Antibody side chains at a charged face of an HMA domain

A binder at this site must cover exposed hydrophobic side chains while accommodating the lysines, arginine and acidic residues around them. The target is an HMA domain-containing protein from Pentapetalae, and the binder is an antibody Fv.

Target sequence: MANVVELKVGLHCDECIKKILRAIKKIEDIETYDIDKQLSKVTVTGNVTTEEVIKVIHKVGKQASNWGQQEPSADNCYSYSV

Starting design: VH: EVQLVESGGGLVQPGGSLRLSCAASGFTIRTNEMSWVRQAPGKGLEWVANIYPPPDVTYYLDSLKGRFTISRDNAKNSLYLQMNSLRAEDTAVYYCARQPFPGKNEPGPWGQGTLVTVSS VL: DIQMTQSPSSLSASVGDRVTITCRASQGVDDDLAWYQQKPGKAPKLLLYAADRLGSGVPSRFSGSGSGTDFTLTISSLQPEDFATYYCQQSYSTPETFGQGTKVEIK

Modelled complex:
């Protein structure tokens, strides 16, 4: 059973993108994902819930909200090197 | 049947250019992380570059930035590596591979590799 | 960048031996670690992914453990076809670096 989770997430810098990619890697039952920088939109498809995806995004220091129904997140990109 | 087939390797002089191709079948490269990995003769594996699903974010081994460009053509279901300003140390077998992304999916496949020799 | 250090660089063992290879990451990589087997002239072959998950078609004598920075590949009873070079690779963060390899040779 696959669900589509669509989220609003700040995607305005390279470190923001790296954090999202790292978060997506934590999701065991993911099938596909998509990142749209223009819309600040992250889409995840798989046996996942919106709560699960938001939780892993929070763990990498990003805010996320449901697409189309909530205010855009007011995140700052983190400027770290590792 | 999931396969990757590399092509485009060969002999090239230092300072030259070469474009490697990797044809994918049995899966869609647009929705997968794809990478190039190389192995110099008698040496270990070295990660070269990757490209994520759209917006096609790419990353490179620092020493290769500005000389190598990874790209894909979704219509041809193919991955490319453009290699410019080649040096002798770039001599290696180049593999393309599907990486374990998104999620914790099983990685693979790898291609069988294509040899690039940079020599006078 | 995250450096991956394998130990030992090489080892000699007999058929039937238990073989252990370690891989240490310079920073935490969670369980985003794969083990590959490579024989001369061949592409690497996946053994394990996500630290401890067996790849498709891989014999159960191969097992993996670890998370964070310290990982182990174990071959419970070495077979003649297991003489090869083994690599770990982290996929936690780009660049997705490999260990330097461990060559397993026949004693």
């Amino acid at each position: 059973m696959a669900n589509v989770v669509e989220l609003k997430v700040g995607l305005h810098c390279d470190e923001c993108i790296k954090k999202i990619l790292r978060a997506i890697k934590k999701i065991e039952d993911i099938e596909t994902y998509d990142i749209d920088k223009q819309l600040s939109k992250v889409t995840v498809t798989g046996n996942v819930t919106t709560e699960e995806v938001i939780k892993v995004i929070h763990k990498v220091g990003k805010q996320a909200s449901n697409w189309g129904q909530q205010e855009p997140s007011a995140d700052n990109c983190y400027s770290y090197s590792v | 049947e999931v396969q990757l087939v590399e092509s485009g390797g060969g002999l090239v002089q230092p300072g030259g250019s070469l474009r490697l191709s990797c044809a994918a079948s049995g899966f869609t490269i647009r929705t997968n992380e794809m990478s190039w990995v190389r192995q110099a003769p008698g040496k270990g594996l070295e990660w070269v570059a990757n490209i994520y699903p759209p917006p096609d974010v790419t990353y490179y081994l620092d020493s290769l930035k500005g000389r190598f460009t990874i790209s894909r053509d979704n219509a041809k279901n193919s991955l490319y590596l453009q290699m410019n300003s080649l040096r002798a140390e770039d001599t290696a077998v180049y593999y393309c591979a599907r990486q374990p992304f998104p999620g914790k999916n099983e990685p693979g496949p790898w291609g069988q590799g294509t040899l690039v020799t940079v020599s006078s | 960048d995250i450096q991956m250090t394998q130990s030992p660089s090489s080892l000699s063992a007999s058929v039937g031996d238990r073989v252990t290879i370690t891989c240490r990451a310079s920073q935490g990589v969670d369980d985003d670690l794969a083990w590959y087997q490579q024989k001369p002239g061949k592409a690497p072959k996946l053994l394990l992914y996500a630290a401890d998950r067996l790849g498709s078609g891989v014999p159960s004598r191969f097992s993996g453990s670890g998370s964070g920075t310290d990982f182990t590949l174990t071959i419970s009873s070495l077979q003649p076809e297991d003489f090869a070079t083994y690599y770990c690779q982290q996929s936690y963060s780009t660049p997705e670096t490999f260990g330097q390899g461990t060559k397993v040779e026949i004693k």

Structures and outcomes alike are computed, so every statement about binding is a prediction. Binder residues carry H: (heavy) or L: (light), target residues have no prefix, and numbering is sequential along each chain. The starting design is the first lead.

The first candidate is H:Arg30→Asp + H:Tyr52→Arg + L:Tyr92→Met. H:Arg30 has no steady contact, H:Tyr52 rests on Leu21, and L:Tyr92 lies against Arg22. Against the current lead, it is predicted to be far worse. No reliable pose emerges, though a charge beside hydrophobic Leu21 is plausibly costly.

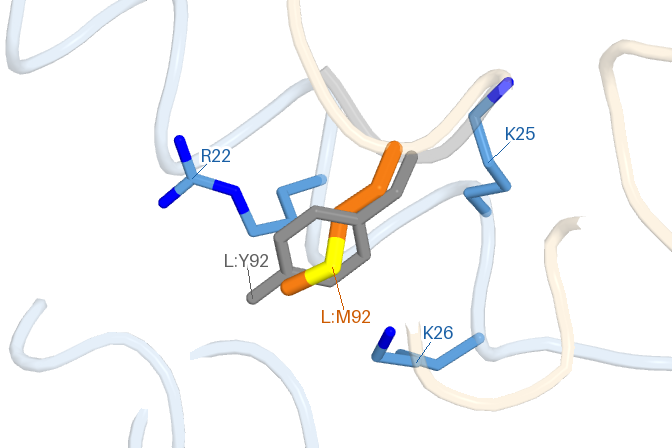
L:Tyr92→Met overlaid on the lead's pose near Arg22, Lys25 and Lys26, with the old side chain gray, the new one orange and target residues blue. The close-ups each come from a single predicted structure, whose polar contacts are dashed; the discussion ignores those that don't recur across predictions.

In H:Phe101→Tyr + H:Asn105→Ile + L:Asp32→Trp, the original phenylalanine covers Leu21, Ile24, Lys25 and Tyr33, the asparagine has no lasting partner, and the aspartate pairs with Lys26. These swaps likely make a far looser binder. The pose is uncertain, but removing a salt bridge may contribute.

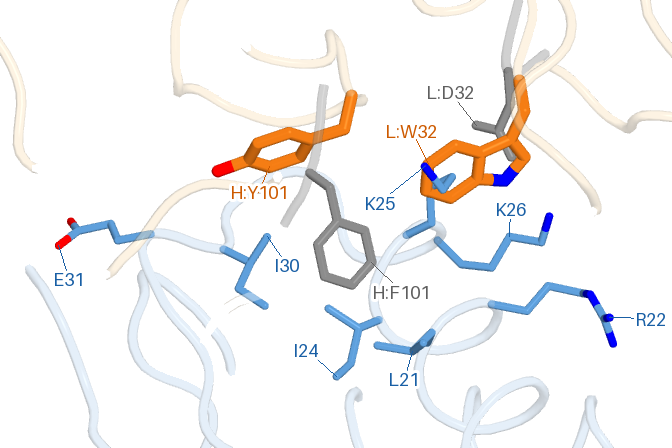
H:Phe101→Tyr and L:Asp32→Trp overlaid on the lead's pose near Leu21, Ile24, Lys25 and Lys26.

H:Phe101→Gln + H:Gly103→Lys changes the same phenylalanine and a glycine that grazes Ile24, Lys25, Ile27 and Ile30. Interaction with the target is expected to be disfavoured. The glutamine retains only Lys25, the lysine finds no partner, and L:Arg53 loses its salt bridge to Glu28. Polar side chains probably cover this hydrophobic patch poorly.

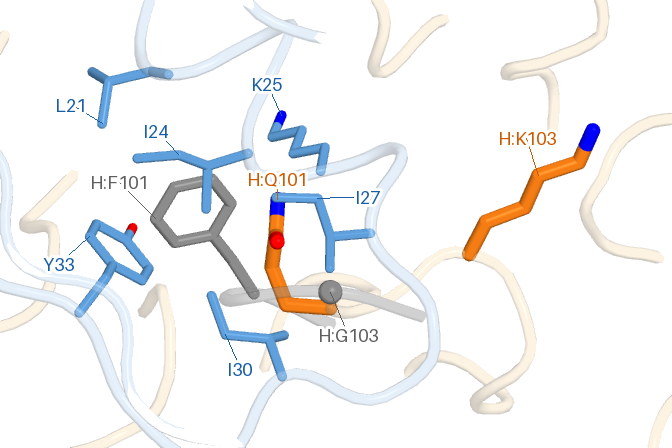
H:Phe101→Gln and H:Gly103→Lys with Leu21, Ile24, Lys25, Ile30 and Tyr33.

H:Tyr52→Trp + L:Ser93→His replaces the ring on Leu21 and a serine that brushes Arg22. Predicted binding worsens. The tryptophan reaches Lys18 as well as Leu21, the histidine skims Lys18, and H:Pro55 gains Ile17. These contacts do not explain the decline.

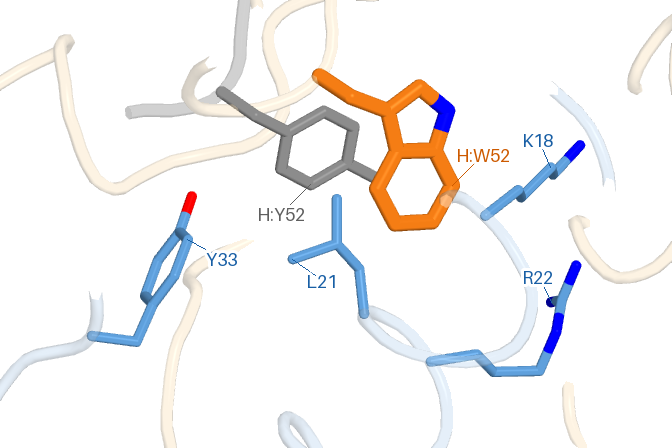
H:Tyr52→Trp with Lys18, Leu21, Arg22 and Tyr33.

H:Tyr52→Trp + H:Asn105→Tyr enlarges the Leu21 contact residue and an asparagine with no steady partner. The candidate computes as worse than the current lead and has no dependable pose. Tryptophan is common to this decline and the preceding one, suggesting that it fits poorly.

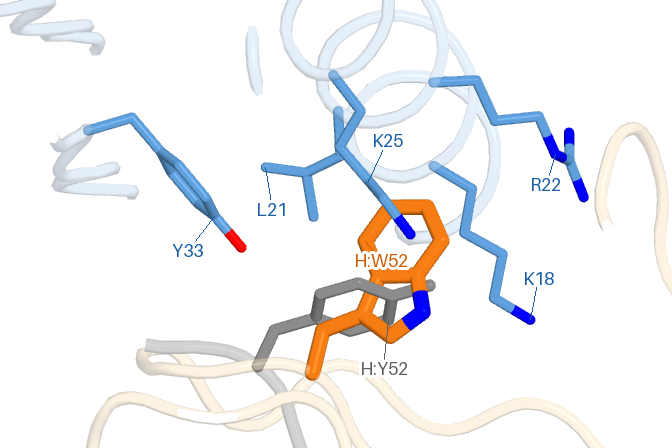
H:Tyr52→Trp with Lys18, Leu21, Lys25 and Tyr33.

H:Pro55→Val + L:Tyr92→Leu alters a proline against Ile35 and Lys37 and the tyrosine against Arg22. The pair likely loosens binding. Placement is uncertain, but leucine may be a poor substitute for a flat ring alongside arginine.

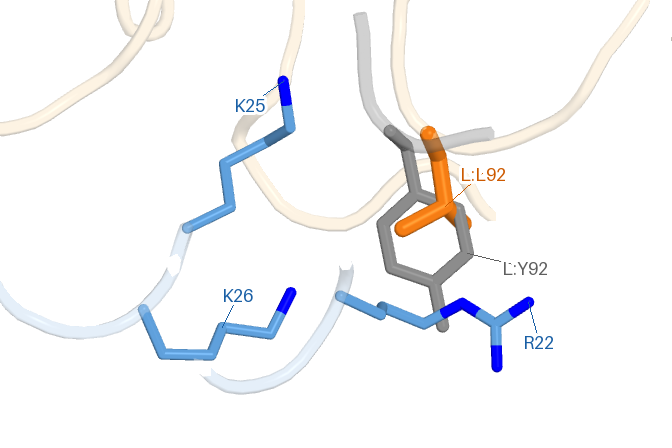
L:Tyr92→Leu overlaid on the lead's pose near Arg22, Lys25 and Lys26.

In H:Asn32→Ser + H:Phe101→Leu + L:Pro95→Glu, only the phenylalanine has steady contacts beforehand, with Leu21, Ile24, Lys25 and Tyr33. Interaction is predicted to be favoured, and this becomes the current lead. The pose shifts, placing the leucine on Ile30, Glu31 and Tyr33, while the serine and glutamate have no steady partners. H:Tyr52 gains Tyr33 and a hydrogen bond to Lys18, H:Val57 gains Lys37, and L:Asp30 loses Lys26. A smaller hydrophobic side chain may permit this reseating, although no swap is isolated.

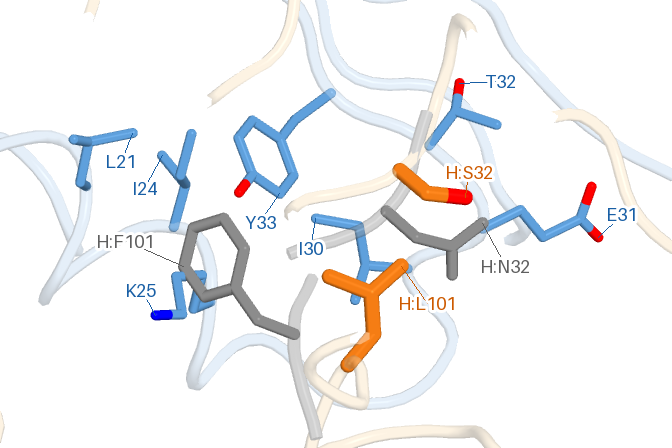
H:Phe101→Leu and H:Asn32→Ser with Leu21, Lys25, Ile30, Glu31 and Tyr33.

H:Tyr52→Leu + H:Lys104→Val replaces the tyrosine, now engaging Lys18, Leu21 and Tyr33, and a lysine that grazes Ile30. Modelled binding worsens. The leucine keeps only Leu21, and the valine meets Glu31. H:Arg30 gains a salt bridge to Asp34, while L:Asp30 loses one to Arg22. A ring may be needed to span Leu21 and Tyr33.

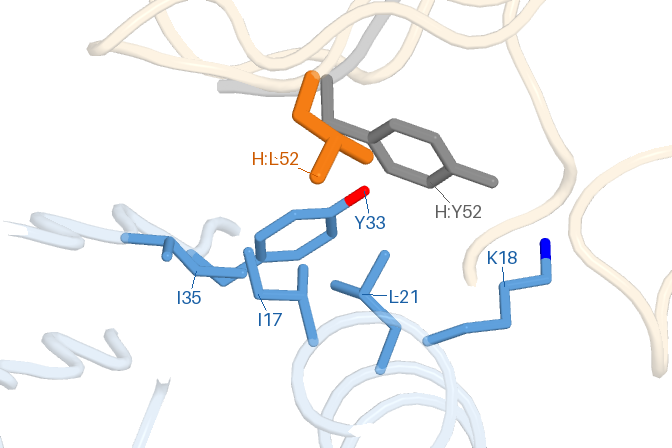
H:Tyr52→Leu with Ile17, Lys18, Leu21 and Tyr33.

H:Pro53→Ser + L:Asp32→Thr + L:Tyr92→Phe changes a proline on Tyr33, an aspartate paired with Arg22 and Lys26, and a tyrosine that lies along Arg22 and bonds to it through the backbone. The prediction is far worse than for the current lead. The serine adds hydrogen bonds to Asp34 and the Ile35 backbone, but the threonine disengages and the phenylalanine hardly reaches Arg22. Weakened anchoring on the basic helix probably outweighs the new bonds.

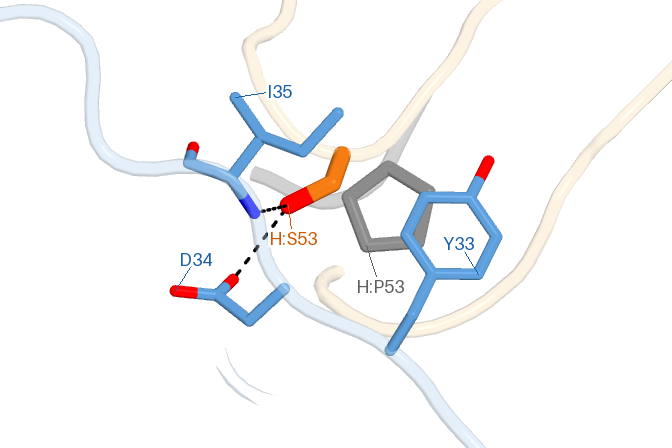
H:Pro53→Ser with Tyr33, Asp34 and Ile35.

H:Tyr52→Met + H:Pro54→Phe + L:Ser91→Thr alters the tyrosine at Lys18, Leu21 and Tyr33, a proline skimming Asp34 and Ile35, and a serine whose backbone bonds to Lys18. A looser binder is the likely result. The phenylalanine covers Tyr33, Asp34 and Ile35, and the threonine keeps the backbone bond. However, methionine holds only Leu21 and H:Leu101 loses Ile30, so the missing ring at H:52 may again matter.

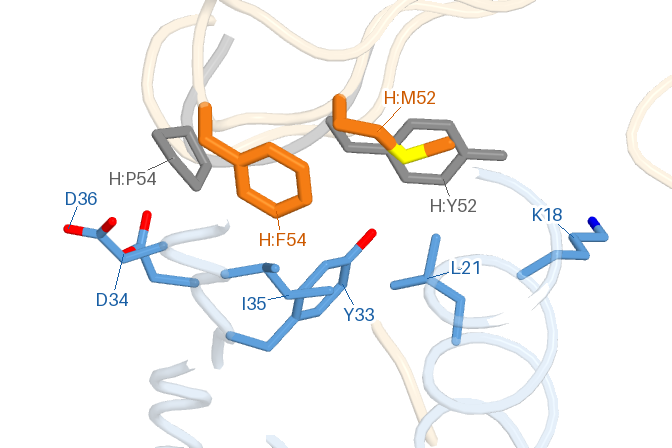
H:Pro54→Phe and H:Tyr52→Met with Lys18, Leu21, Tyr33, Asp34 and Ile35.

H:Pro53→Phe + L:Ser91→Gly replaces the proline on Tyr33 and the serine bonded to Lys18. Interaction is computed to be disfavoured. Glycine preserves the backbone bond, but the phenylalanine only brushes Tyr33, and H:Tyr52 loses it. Compact proline may seat the loop better.

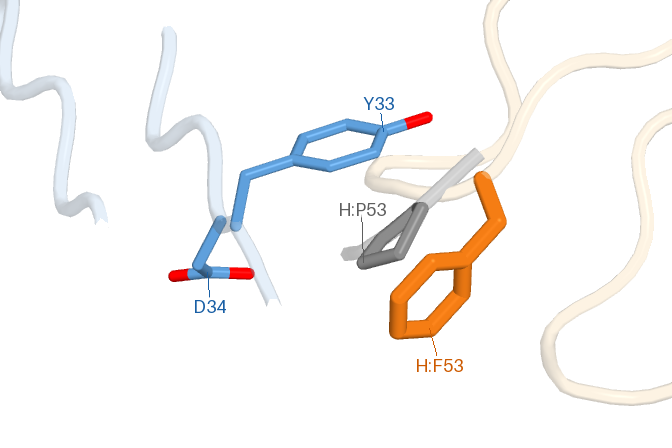
H:Pro53→Phe with Tyr33 and Asp34.

H:Asp56→Gly + H:Gly108→Val changes positions with no steady target contact. Predicted binding improves, and the candidate becomes the current lead. Neither new residue engages the target, but H:Leu101 gains Lys25, H:Pro102 gains Lys26, and H:Gly103 forms a backbone-to-backbone hydrogen bond with Lys25. H:Val57 loses Lys37. The benefit is probably indirect, through loop shape.

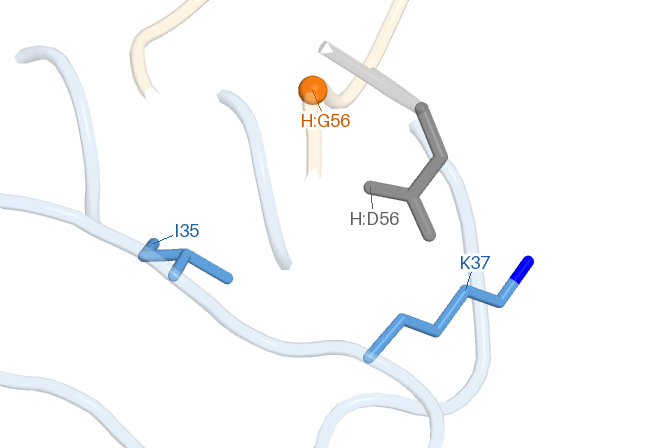
H:Asp56→Gly with Ile35 and Lys37.

H:Pro53→Gly + H:Tyr59→Arg + L:Tyr92→Asn removes the side chains on Tyr33 and Arg22, along with H:Tyr59, which lies against Asp14 and Lys18 and hydrogen-bonds to their backbone. It is modelled as far worse than the current lead. No trustworthy pose results, though lost ring packing and a positive charge near Lys18 are plausible causes.

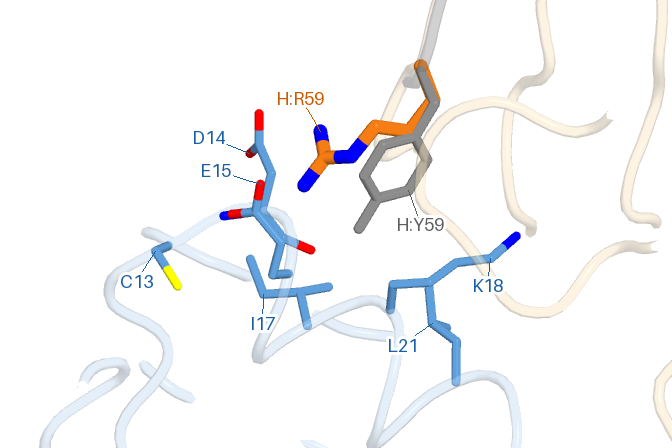
H:Tyr59→Arg overlaid on the lead's pose near Asp14, Glu15, Ile17 and Lys18.

L:Asp31→Trp + L:Asp32→Gln neutralises aspartates that pair with Lys26 and, for L:Asp32, also Arg22. This likely loosens binding. In a shifted pose, the tryptophan lies across Lys26, Ile27 and Glu28 and bonds to the Lys26 backbone, while the glutamine grazes Lys25 and Lys26. H:Tyr52 loses Lys18 and Tyr33. Added packing apparently cannot replace the charge pairing.

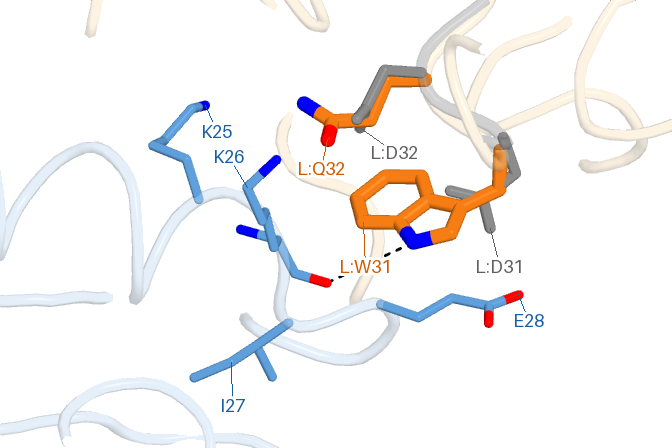
L:Asp31→Trp and L:Asp32→Gln near Lys25, Lys26, Ile27 and Glu28, with the old binder overlaid on the new pose.

H:Tyr52→Phe + H:Pro55→Gly removes the hydroxyl from the residue engaging Lys18, Leu21 and Tyr33, and replaces a proline now against Ile35 and Asp36. Interaction is predicted to be strongly favoured, making this the current lead. Phenylalanine keeps Leu21 and Tyr33 without the Lys18 bond. The glycine has no steady contact, but H:Pro53 gains a backbone-to-backbone hydrogen bond with Ile35 and H:Pro54 settles on Asp34. A more flexible loop may meet the strand better, though the swaps cannot be credited separately.

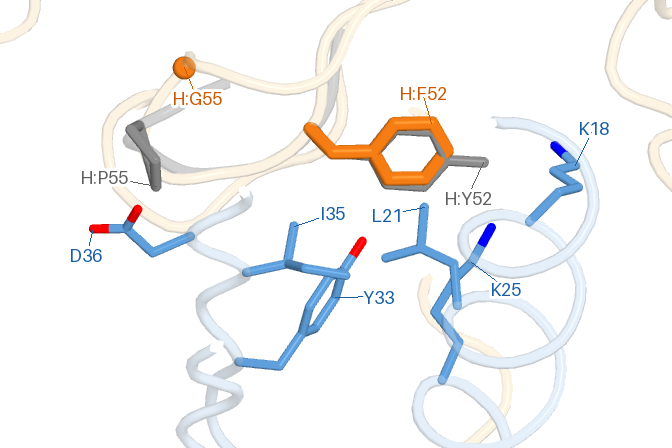
H:Tyr52→Phe and H:Pro55→Gly with Lys18, Leu21, Tyr33, Ile35 and Asp36.

This candidate is the best overall, with a confidently modelled interface and far better predicted binding than the start. It carries H:Asn32→Ser + H:Tyr52→Phe + H:Pro55→Gly + H:Asp56→Gly + H:Phe101→Leu + H:Gly108→Val + L:Pro95→Glu.

Final design: VH: EVQLVESGGGLVQPGGSLRLSCAASGFTIRTSEMSWVRQAPGKGLEWVANIFPPGGVTYYLDSLKGRFTISRDNAKNSLYLQMNSLRAEDTAVYYCARQPLPGKNEPVPWGQGTLVTVSS VL: DIQMTQSPSSLSASVGDRVTITCRASQGVDDDLAWYQQKPGKAPKLLLYAADRLGSGVPSRFSGSGSGTDFTLTISSLQPEDFATYYCQQSYSTEETFGQGTKVEIK

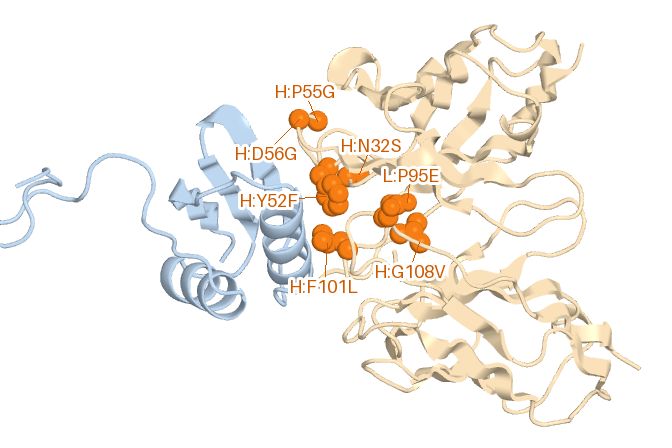
The whole final complex, with the target pale blue, the binder pale orange and side chains that differ from the start shown as orange spheres.

The predictions favour a hydrophobic centre, with phenylalanine at H:52 across Leu21 and Tyr33 and leucine at H:101 against Lys25, Ile30 and Tyr33. Proline at H:53 meets the strand, followed by glycines at H:55 and H:56, while tyrosines at H:59 and L:92 lie along Lys18 and Arg22. Complementary charges surround this centre: L:Asp31 and L:Asp32 at Lys26, L:Asp32 also at Arg22, H:Glu33 at Lys25, L:Glu96 at Lys18, L:Arg53 at Glu28 and H:Lys104 at Glu31. Although swaps are only tested in combination, the predictions argue against neutralising L:Asp31 and L:Asp32, replacing H:Pro53 or L:Tyr92, putting polar groups at H:101, or placing tryptophan or a non-aromatic side chain at H:52.